Mutating a minibinder against a DUF2764 domain-containing protein

The target was a DUF2764 domain-containing protein from Bacteroidota.

Target sequence: MRNYHYIISGLPDIALDFENTGFDLESLFAHISDMSTPEDIRCIEWLFFGLKEENLNNHFYRAARKMPNKFIREYFTTDLEIRNIQAAYLARKSSQDPSDFVIGSGEFTDSLKNSKAADMGITHLSELSAPVLKILENENILEREQLLDLLRWERANEICTFSYFDINVILSFLLKASIVKRWAKLDRKRGAVIFKKFVDEVKGSFNMDNKN

Starting binder sequence: SDELEEALENLEDTAGLIIERLGLSDEDLEILEKIAKKLLRKIYKAKEEGDEEKVKKQIKKFQKIMIKIYDIKRLMSSKEFRKALKEILKEVR

The predicted pose of the binder on its target:
Amino acid sequence: MRNYHYIISGLPDIALDFENTGFDLESLFAHISDMSTPEDIRCIEWLFFGLKEENLNNHFYRAARKMPNKFIREYFTTDLEIRNIQAAYLARKSSQDPSDFVIGSGEFTDSLKNSKAADMGITHLSELSAPVLKILENENILEREQLLDLLRWERANEICTFSYFDINVILSFLLKASIVKRWAKLDRKRGAVIFKKFVDEVKGSFNMDNKN
Amino acid sequence: SDELEEALENLEDTAGLIIERLGLSDEDLEILEKIAKKLLRKIYKAKEEGDEEKVKKQIKKFQKIMIKIYDIKRLMSSKEFRKALKEILKEVR
Repeated sequence: MRNYHYIISGLPDIALDFENTGFDLESLFAHISDMSTPEDIRCIEWLFFGLKEENLNNHFYRAARKMPNKFIREYFTTDLEIRNIQAAYLARKSSQDPSDFVIGSGEFTDSLKNSKAADMGITHLSELSAPVLKILENENILEREQLLDLLRWERANEICTFSYFDINVILSFLLKASIVKRWAKLDRKRGAVIFKKFVDEVKGSFNMDNKN
Repeated sequence: SDELEEALENLEDTAGLIIERLGLSDEDLEILEKIAKKLLRKIYKAKEEGDEEKVKKQIKKFQKIMIKIYDIKRLMSSKEFRKALKEILKEVR
């Protein structure tokens, strides 16, 4: 594996407290790519491709599991497991068939699709099951999504427990940076402006019926 | 009175954040707008009538429908999502 200690030592310090959100992810990627092997750049491209929800399907996850790179294989294995638990839970909550939304095959996915148990029969099949199920019970959508991203953040750290200067450390950083940037965008309040317009238009229709 | 105004503010904040996270196309946002406005009209009609219990019920219905839309977006492809939005629009008449 190529040693990237120079790049890694220059990366900004980021945390889930979201205090350092001002870094330019695109410039960091360009800098990293200029100093990376073609094979390692391909791993970075795989990561960013898989961070876009529209790209996530059975084909993607099967291909990711076959990648030579450890971070890509192990991270997207965890990502699929979280996604499948969430998909099965939400499908059942919405009176939809979980088998339409769960990706892959095996004992774990069969339980998600078919079990009648409250825990979908998965608590004893994976260490992620209990934490994810508890998070999904949370009625606060934003808190629910933040806690699922924390599990992804912690998995990235875990994969890199014995990685110090290789591409896997860079991939872990880029995943974490993408999480930070996704949450920083919520300060833009575009959705709030859009919804306030809906409210004002509805209120206006009632006010036009008022003599004042 | 103060409890209803707080509930309406929480509804607006929650809906705004959901719309931000959804990142909808202009076409899907137009469908969402129709759904939201139909539900909002029921809320404000009940408020004009002074029926606080009905206002609370309609706020809960609005919140459940917005959460359902968010959850469906997480589950479905773009084609399936748009179809589901149109079905929800029919249901909220």

Every structure and outcome described here was computed, and none was measured.

The R74Q mutation merited a look, as it improved predicted binding over the starting design. Arg74, in the binder's third helix, had formed a salt bridge with target Glu53 and a hydrogen bond with Gln86, whereas glutamine only grazed target Leu90. Nearby, however, binder Asp71 gained a salt bridge with target Lys93, and binder Leu75 and Met76 settled against target Ala91 and Gln96, respectively. Removing the long arginine may have let this stretch sit more snugly. The variant became the incumbent, the design on which further mutations were made.

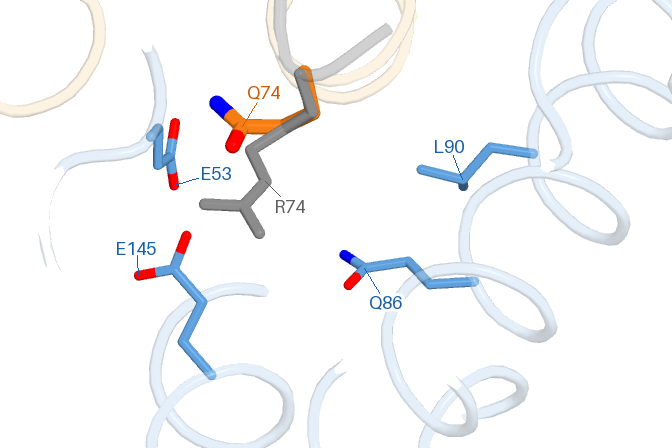
R74Q is shown with target Glu53, Gln86 and Leu90, with the old side chain in gray, the new one in orange and target residues in blue. Only one of the repeated predictions is pictured each time, with dashes for its possible hydrogen bonds; the text goes by what most predictions agree on, which may be fewer bonds.

When E20H was set against the incumbent, the predicted advantage lay with the incumbent. Glu20, in the binder's first helix, had hydrogen-bonded to the backbone of target Gly191. Histidine bonded instead to the backbone of target Lys185 and Asp187 and leaned on Leu186. Meanwhile, binder Leu11 lost target Phe195 and binder Ile19 lost target Gly191, suggesting that the new bonds came at the expense of packing along the helix.

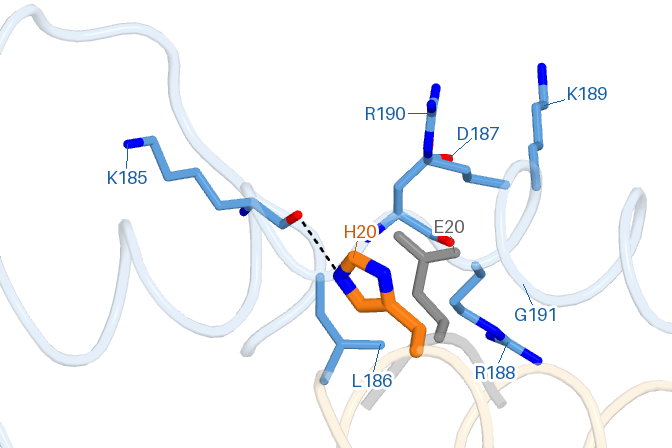
E20H is shown beside the target segment from Lys185 to Gly191.

All told, the E33L variant was predicted to bind far more weakly. Glu33, in the binder's second helix, had rested on target Phe198, close to the like charge of Glu201. Leucine removed that repulsion and reached target Phe195 as well, but its surroundings rearranged. Binder Ala36 moved from target Phe198 to Phe195, while binder Leu11 and Ile19 lost target Phe195 and Ile194, respectively. This disturbance apparently outweighed the gains, including a new salt bridge from binder Glu12 to target Lys196.

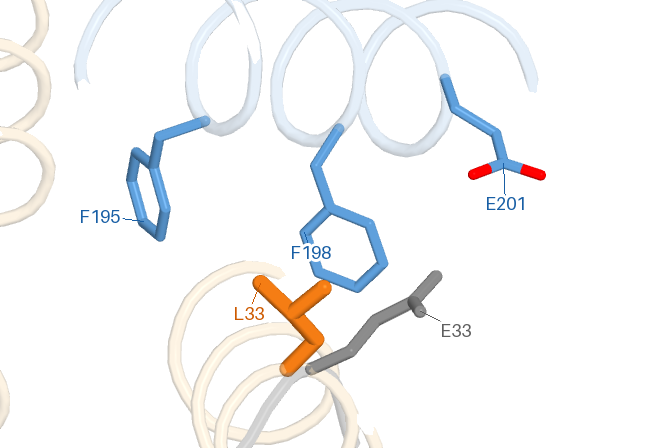
E33L is shown with target Phe195, Phe198 and Glu201.

Evaluation of R21Y+L40G suggested much poorer predicted binding. Arg21, in the binder's first helix, had formed a salt bridge with target Glu145 and touched Leu186. Leu40, in its second helix, had nestled among target Phe195, Phe198, Val199 and Val202. The variant could not be placed reliably on the target. Tyrosine gave up a charge, and glycine removed a hydrophobic side chain and probably destabilized the helix, but the two effects could not be separated.

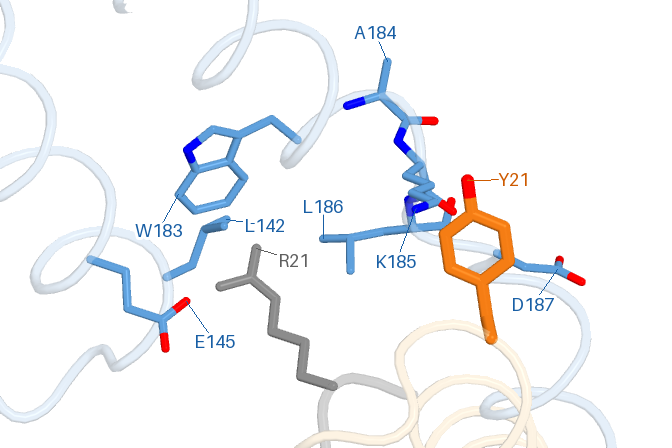
R21Y is shown near target Leu142, Glu145 and Leu186, with the variant superimposed on the earlier design's pose.

Introducing E12K produced no appreciable shift in predicted binding. Glu12, in the binder's first helix, had lain against target Phe195 and Val199. Lysine kept only Phe195, with which binder Leu11 lost touch. Both side chains can pack through their methylene groups, which may explain why the charge reversal was tolerated. The incumbent kept Glu12.

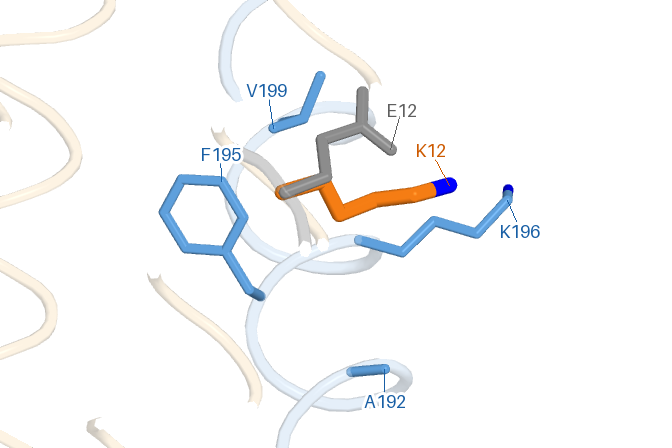
E12K is shown with target Ala192, Phe195, Lys196 and Val199.

Modelled engagement of the target by the E20R variant waned sharply. Arginine traded the hydrogen bond to target Gly191 for one to the Lys185 backbone and lay against Leu186, but it also brought a positive charge close to target Arg190. That repulsion plausibly explained why it fared even worse than histidine.

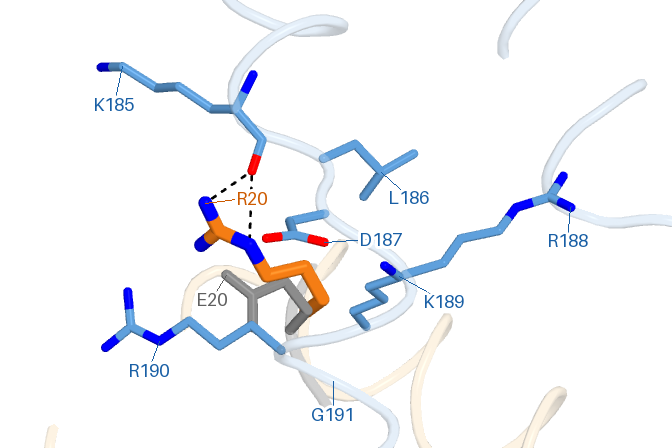
E20R is shown with target Lys185, Leu186, Arg190 and Gly191.

The R41V mutation merited a look, as it left predicted binding about where it was. Arg41, in the binder's second helix, had contacted target Val202, and valine touched both Val202 and Phe206. The charge seemed dispensable beside this nonpolar surface, yet the added contact brought no evident benefit, and the mutation was not kept.

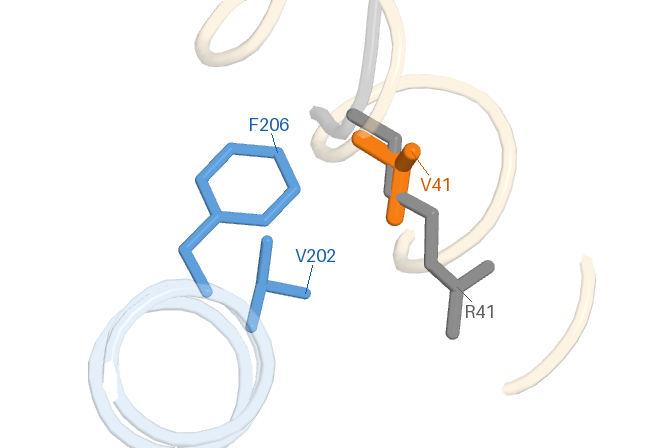
R41V is shown with target Val202 and Phe206.

Between Y70R and the incumbent, the computed advantage went to the incumbent by a wide margin. Tyr70, in the binder's third helix, had packed against target Ile141 and Glu145 while hydrogen-bonding to the latter. With arginine, no dependable binding arrangement emerged. A positive charge might have seemed a natural partner for the glutamate, but it apparently could not replace the ring and its hydroxyl.

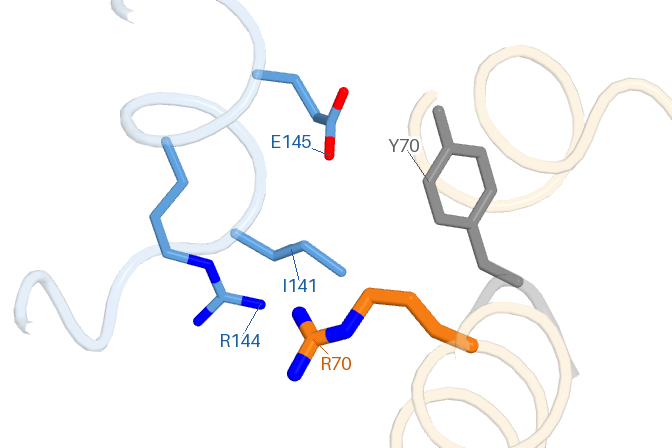
Y70R is shown with target Ile141, Arg144 and Glu145.

On balance, the F62E variant was expected to bind no differently. Phe62, in the binder's third helix, had rested against target Phe195, which glutamate only brushed. Tolerance of so drastic a change suggested that this aromatic contact was peripheral, perhaps because other binder residues also covered Phe195. The incumbent stood.

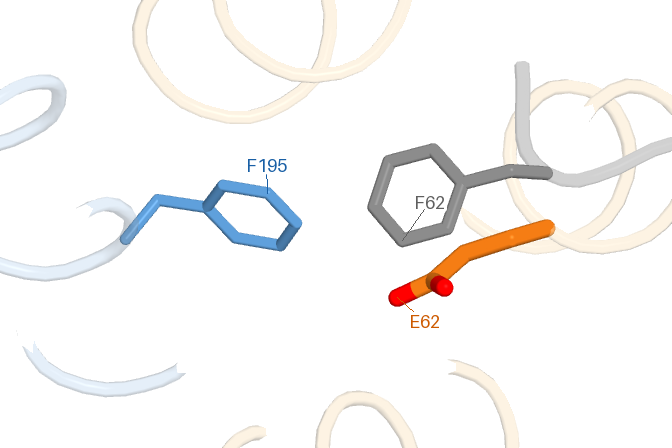
F62E is shown with target Phe195.

Evaluation of E20A+F62L pointed to essentially unchanged predicted binding. Binder Ala20 gave up the hydrogen bond to target Gly191 and touched Leu186, while binder Leu62 scarcely reached target Phe195. Unless the mutations offset each other, that hydrogen bond was dispensable, and histidine and arginine had probably suffered from what they added at position 20. The pair was not adopted.

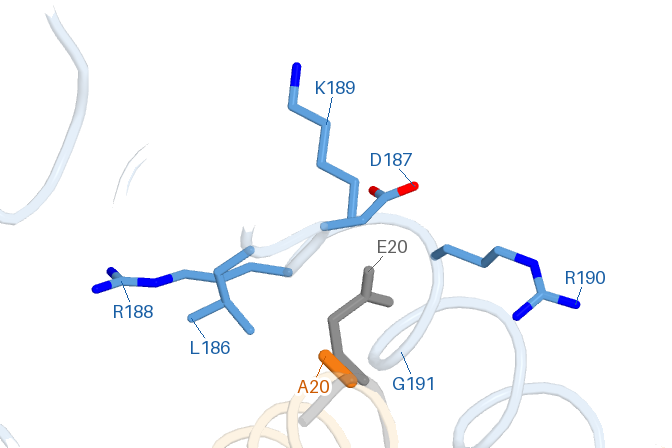
E20A is shown beside the target segment from Leu186 to Gly191.

Introducing L29A brought a decline in predicted binding. Leu29, in the binder's second helix, had packed against target Ile194, whereas alanine made no lasting contact. Binder Ile19 also lost target Gly191 and Ile194, and binder Leu11 lost target Phe195. New contacts from binder Leu17 to target Arg188 and from binder Glu20 to target Arg190 did not compensate. The leucine thus appeared to support packing beyond its own.

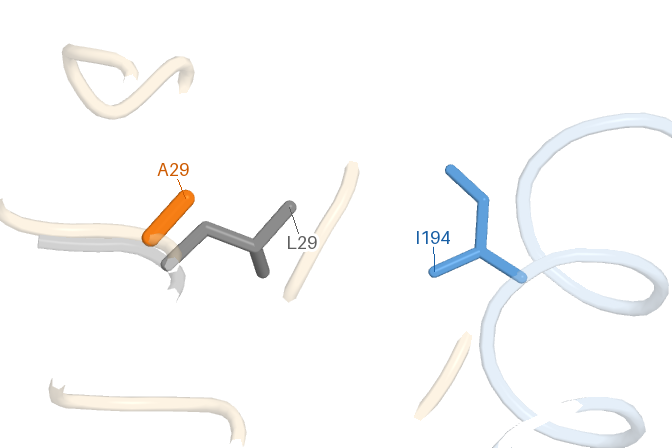
L29A is shown with target Ile194.

Computed engagement of the target by the Y70L variant fell steeply. Leucine was hydrophobic but lacked both the flat ring that had lain on target Ile141 and the hydroxyl that had bonded to Glu145, and the binder's position became uncertain. Nonpolar character alone seemed insufficient here.

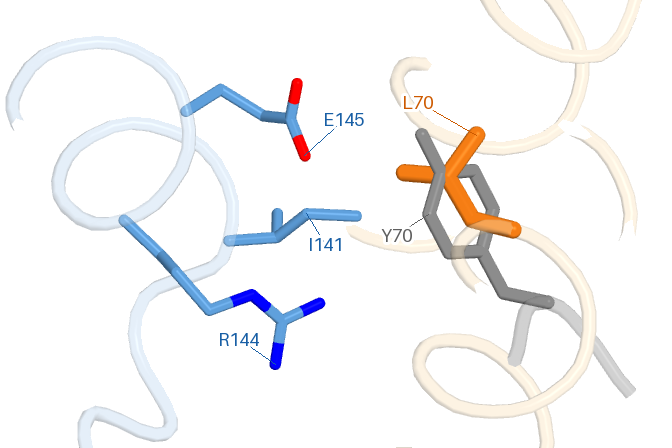
Y70L is shown with target Ile141, Arg144 and Glu145.

The E33Q mutation merited a look, as it hardly moved predicted binding. Glutamine kept the contact with target Phe198 and replaced the repulsion from Glu201 with a hydrogen bond, although binder Lys37 slipped off Phe198. Taken with E33L, this suggested that the like charges cost little and that a polar side chain of glutamate's shape suited the site. The binder retained Glu33.

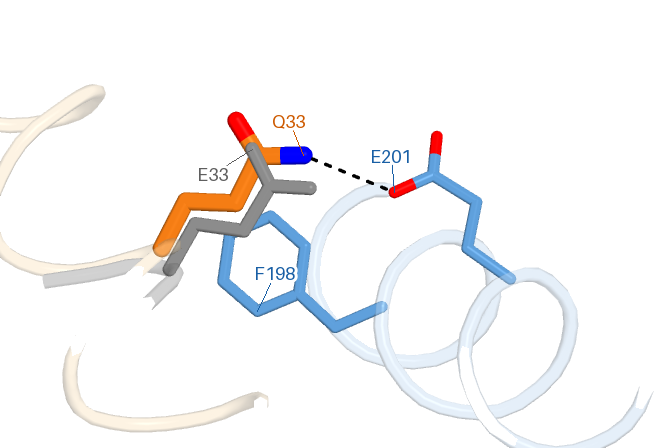
E33Q is shown with target Phe198 and Glu201.

When L17D+E20A was set against the incumbent, the predicted advantage lay with the variant. In the binder's first helix, Asp17 preserved leucine's contact with target Leu142 and added a salt bridge to Arg188. Binder Ala20 again exchanged the bond to target Gly191 for contact with Leu186. Since E20A had been neutral alongside F62L, the salt bridge was a plausible source of the gain, but L17D was never tested alone. Both mutations joined R74Q in the new incumbent.

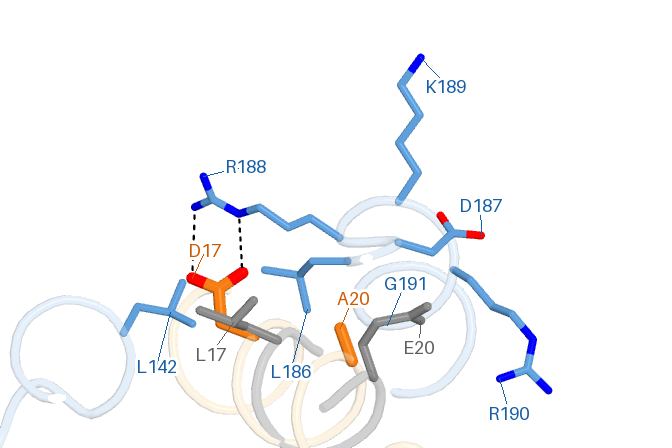
L17D+E20A is shown with target Leu142, Leu186, Arg188 and Gly191.

All told, the D71L variant was predicted to bind more strongly. Asp71, in the binder's third helix, had touched target Leu90 and formed salt bridges with Lys93 and Arg144. Leucine surrendered those bridges and lodged among target Ala87, Leu90 and Phe101, a nonpolar patch that probably favored a hydrocarbon side chain. Contacts shifted elsewhere too. Binder Arg21 left target Leu142 and Leu186 and paired with Glu53, binder Lys64 gained a backbone hydrogen bond with target Gln96, and binder Ile67 lost target Ile141. This variant became the incumbent.

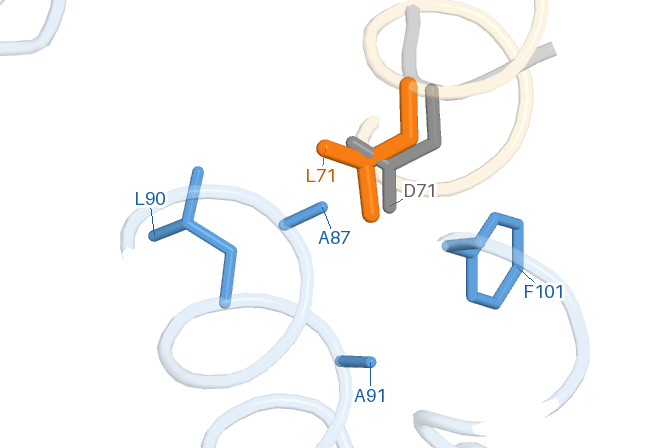
D71L is shown with target Ala87, Leu90, Ala91 and Phe101, with the old binder superimposed on the new pose.

Evaluation of Y70M suggested poorer predicted binding. In this incumbent, binder Tyr70 hydrogen-bonded to target Gln86 and Glu145 and packed against Leu90, Ile141 and Glu145. Methionine merely skimmed Leu90 and Ile141. Binder Lys73 gained a salt bridge with target Glu53, but binder Lys68 and Gln74 lost target Phe101 and Glu53, respectively. Once more, the site seemed to need tyrosine's combination of packing and hydrogen bonding.

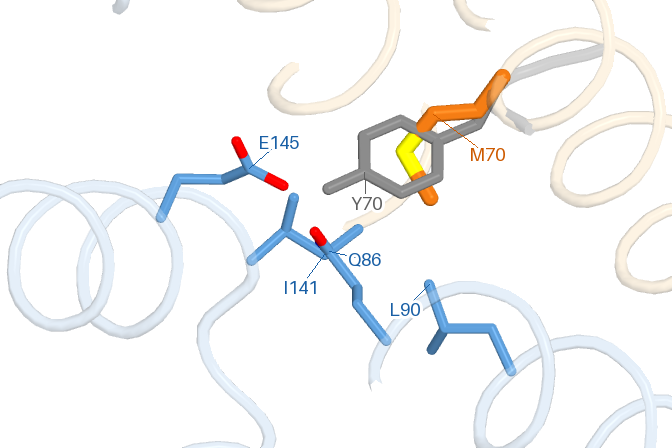
Y70M is shown with target Gln86, Leu90, Ile141 and Glu145.

Introducing S78K gave no clear shift in predicted binding. Ser78, in the binder's fourth helix, made only glancing contact with target Glu54, and lysine did the same without forming a salt bridge. The position probably lay too near the edge of the interface to matter, and serine was retained.

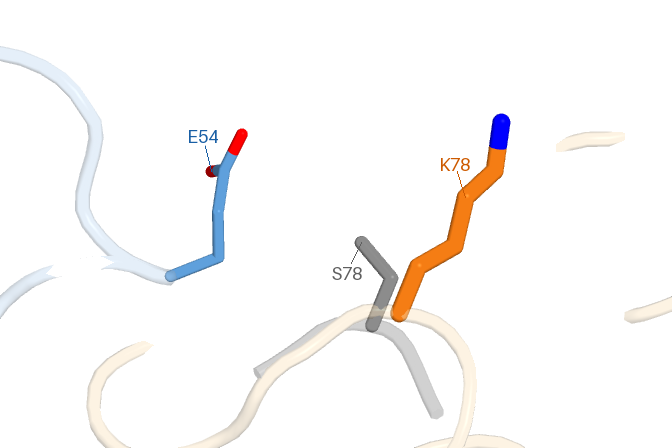
S78K is shown with target Glu54.

The best design overall carried L17D+E20A+D71L+R74Q. It was predicted to bind far better than the starting design, and its interface was modelled with confidence.

Final binder sequence: SDELEEALENLEDTAGDIIARLGLSDEDLEILEKIAKKLLRKIYKAKEEGDEEKVKKQIKKFQKIMIKIYLIKQLMSSKEFRKALKEILKEVR

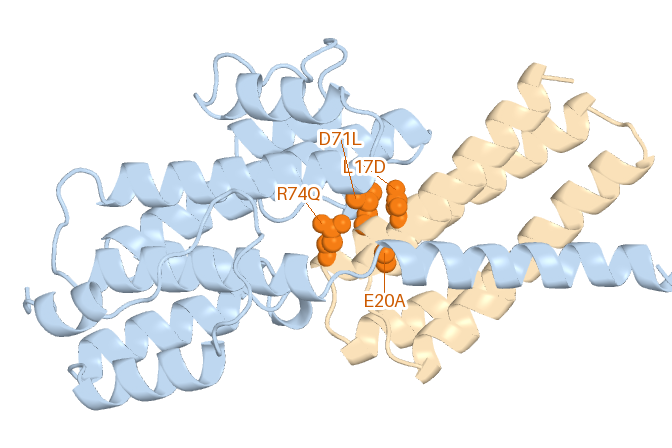
The final complex is shown with the target in pale blue, the binder in pale orange and the side chains that differ from the start as orange spheres.

The predictions favored a binder that covered two largely nonpolar regions of the target. The target helix bearing Ile194, Phe195, Phe198, Val199 and Val202 was met by hydrophobic binder residues including Leu11, Ile19, Leu29 and Leu40, with a polar glutamate or glutamine preferred to leucine at position 33. The region around target Ala87, Leu90, Phe101 and Ile141 was best served by leucine at binder position 71 and by tyrosine at 70, which also hydrogen-bonded to target Gln86 and Glu145. Around these regions, the favored binder had glutamine rather than arginine at 74, and aspartate at 17, facing target Arg188, together with a small alanine at 20. It also kept Arg21 opposite target Glu53 and Glu145.

The predictions argued against replacing binder Tyr70, shortening Leu29, placing histidine or arginine at 20, or removing Arg21 and Leu40 together. Binder positions 12, 41, 62 and 78 tolerated the substitutions tried but gained nothing from them.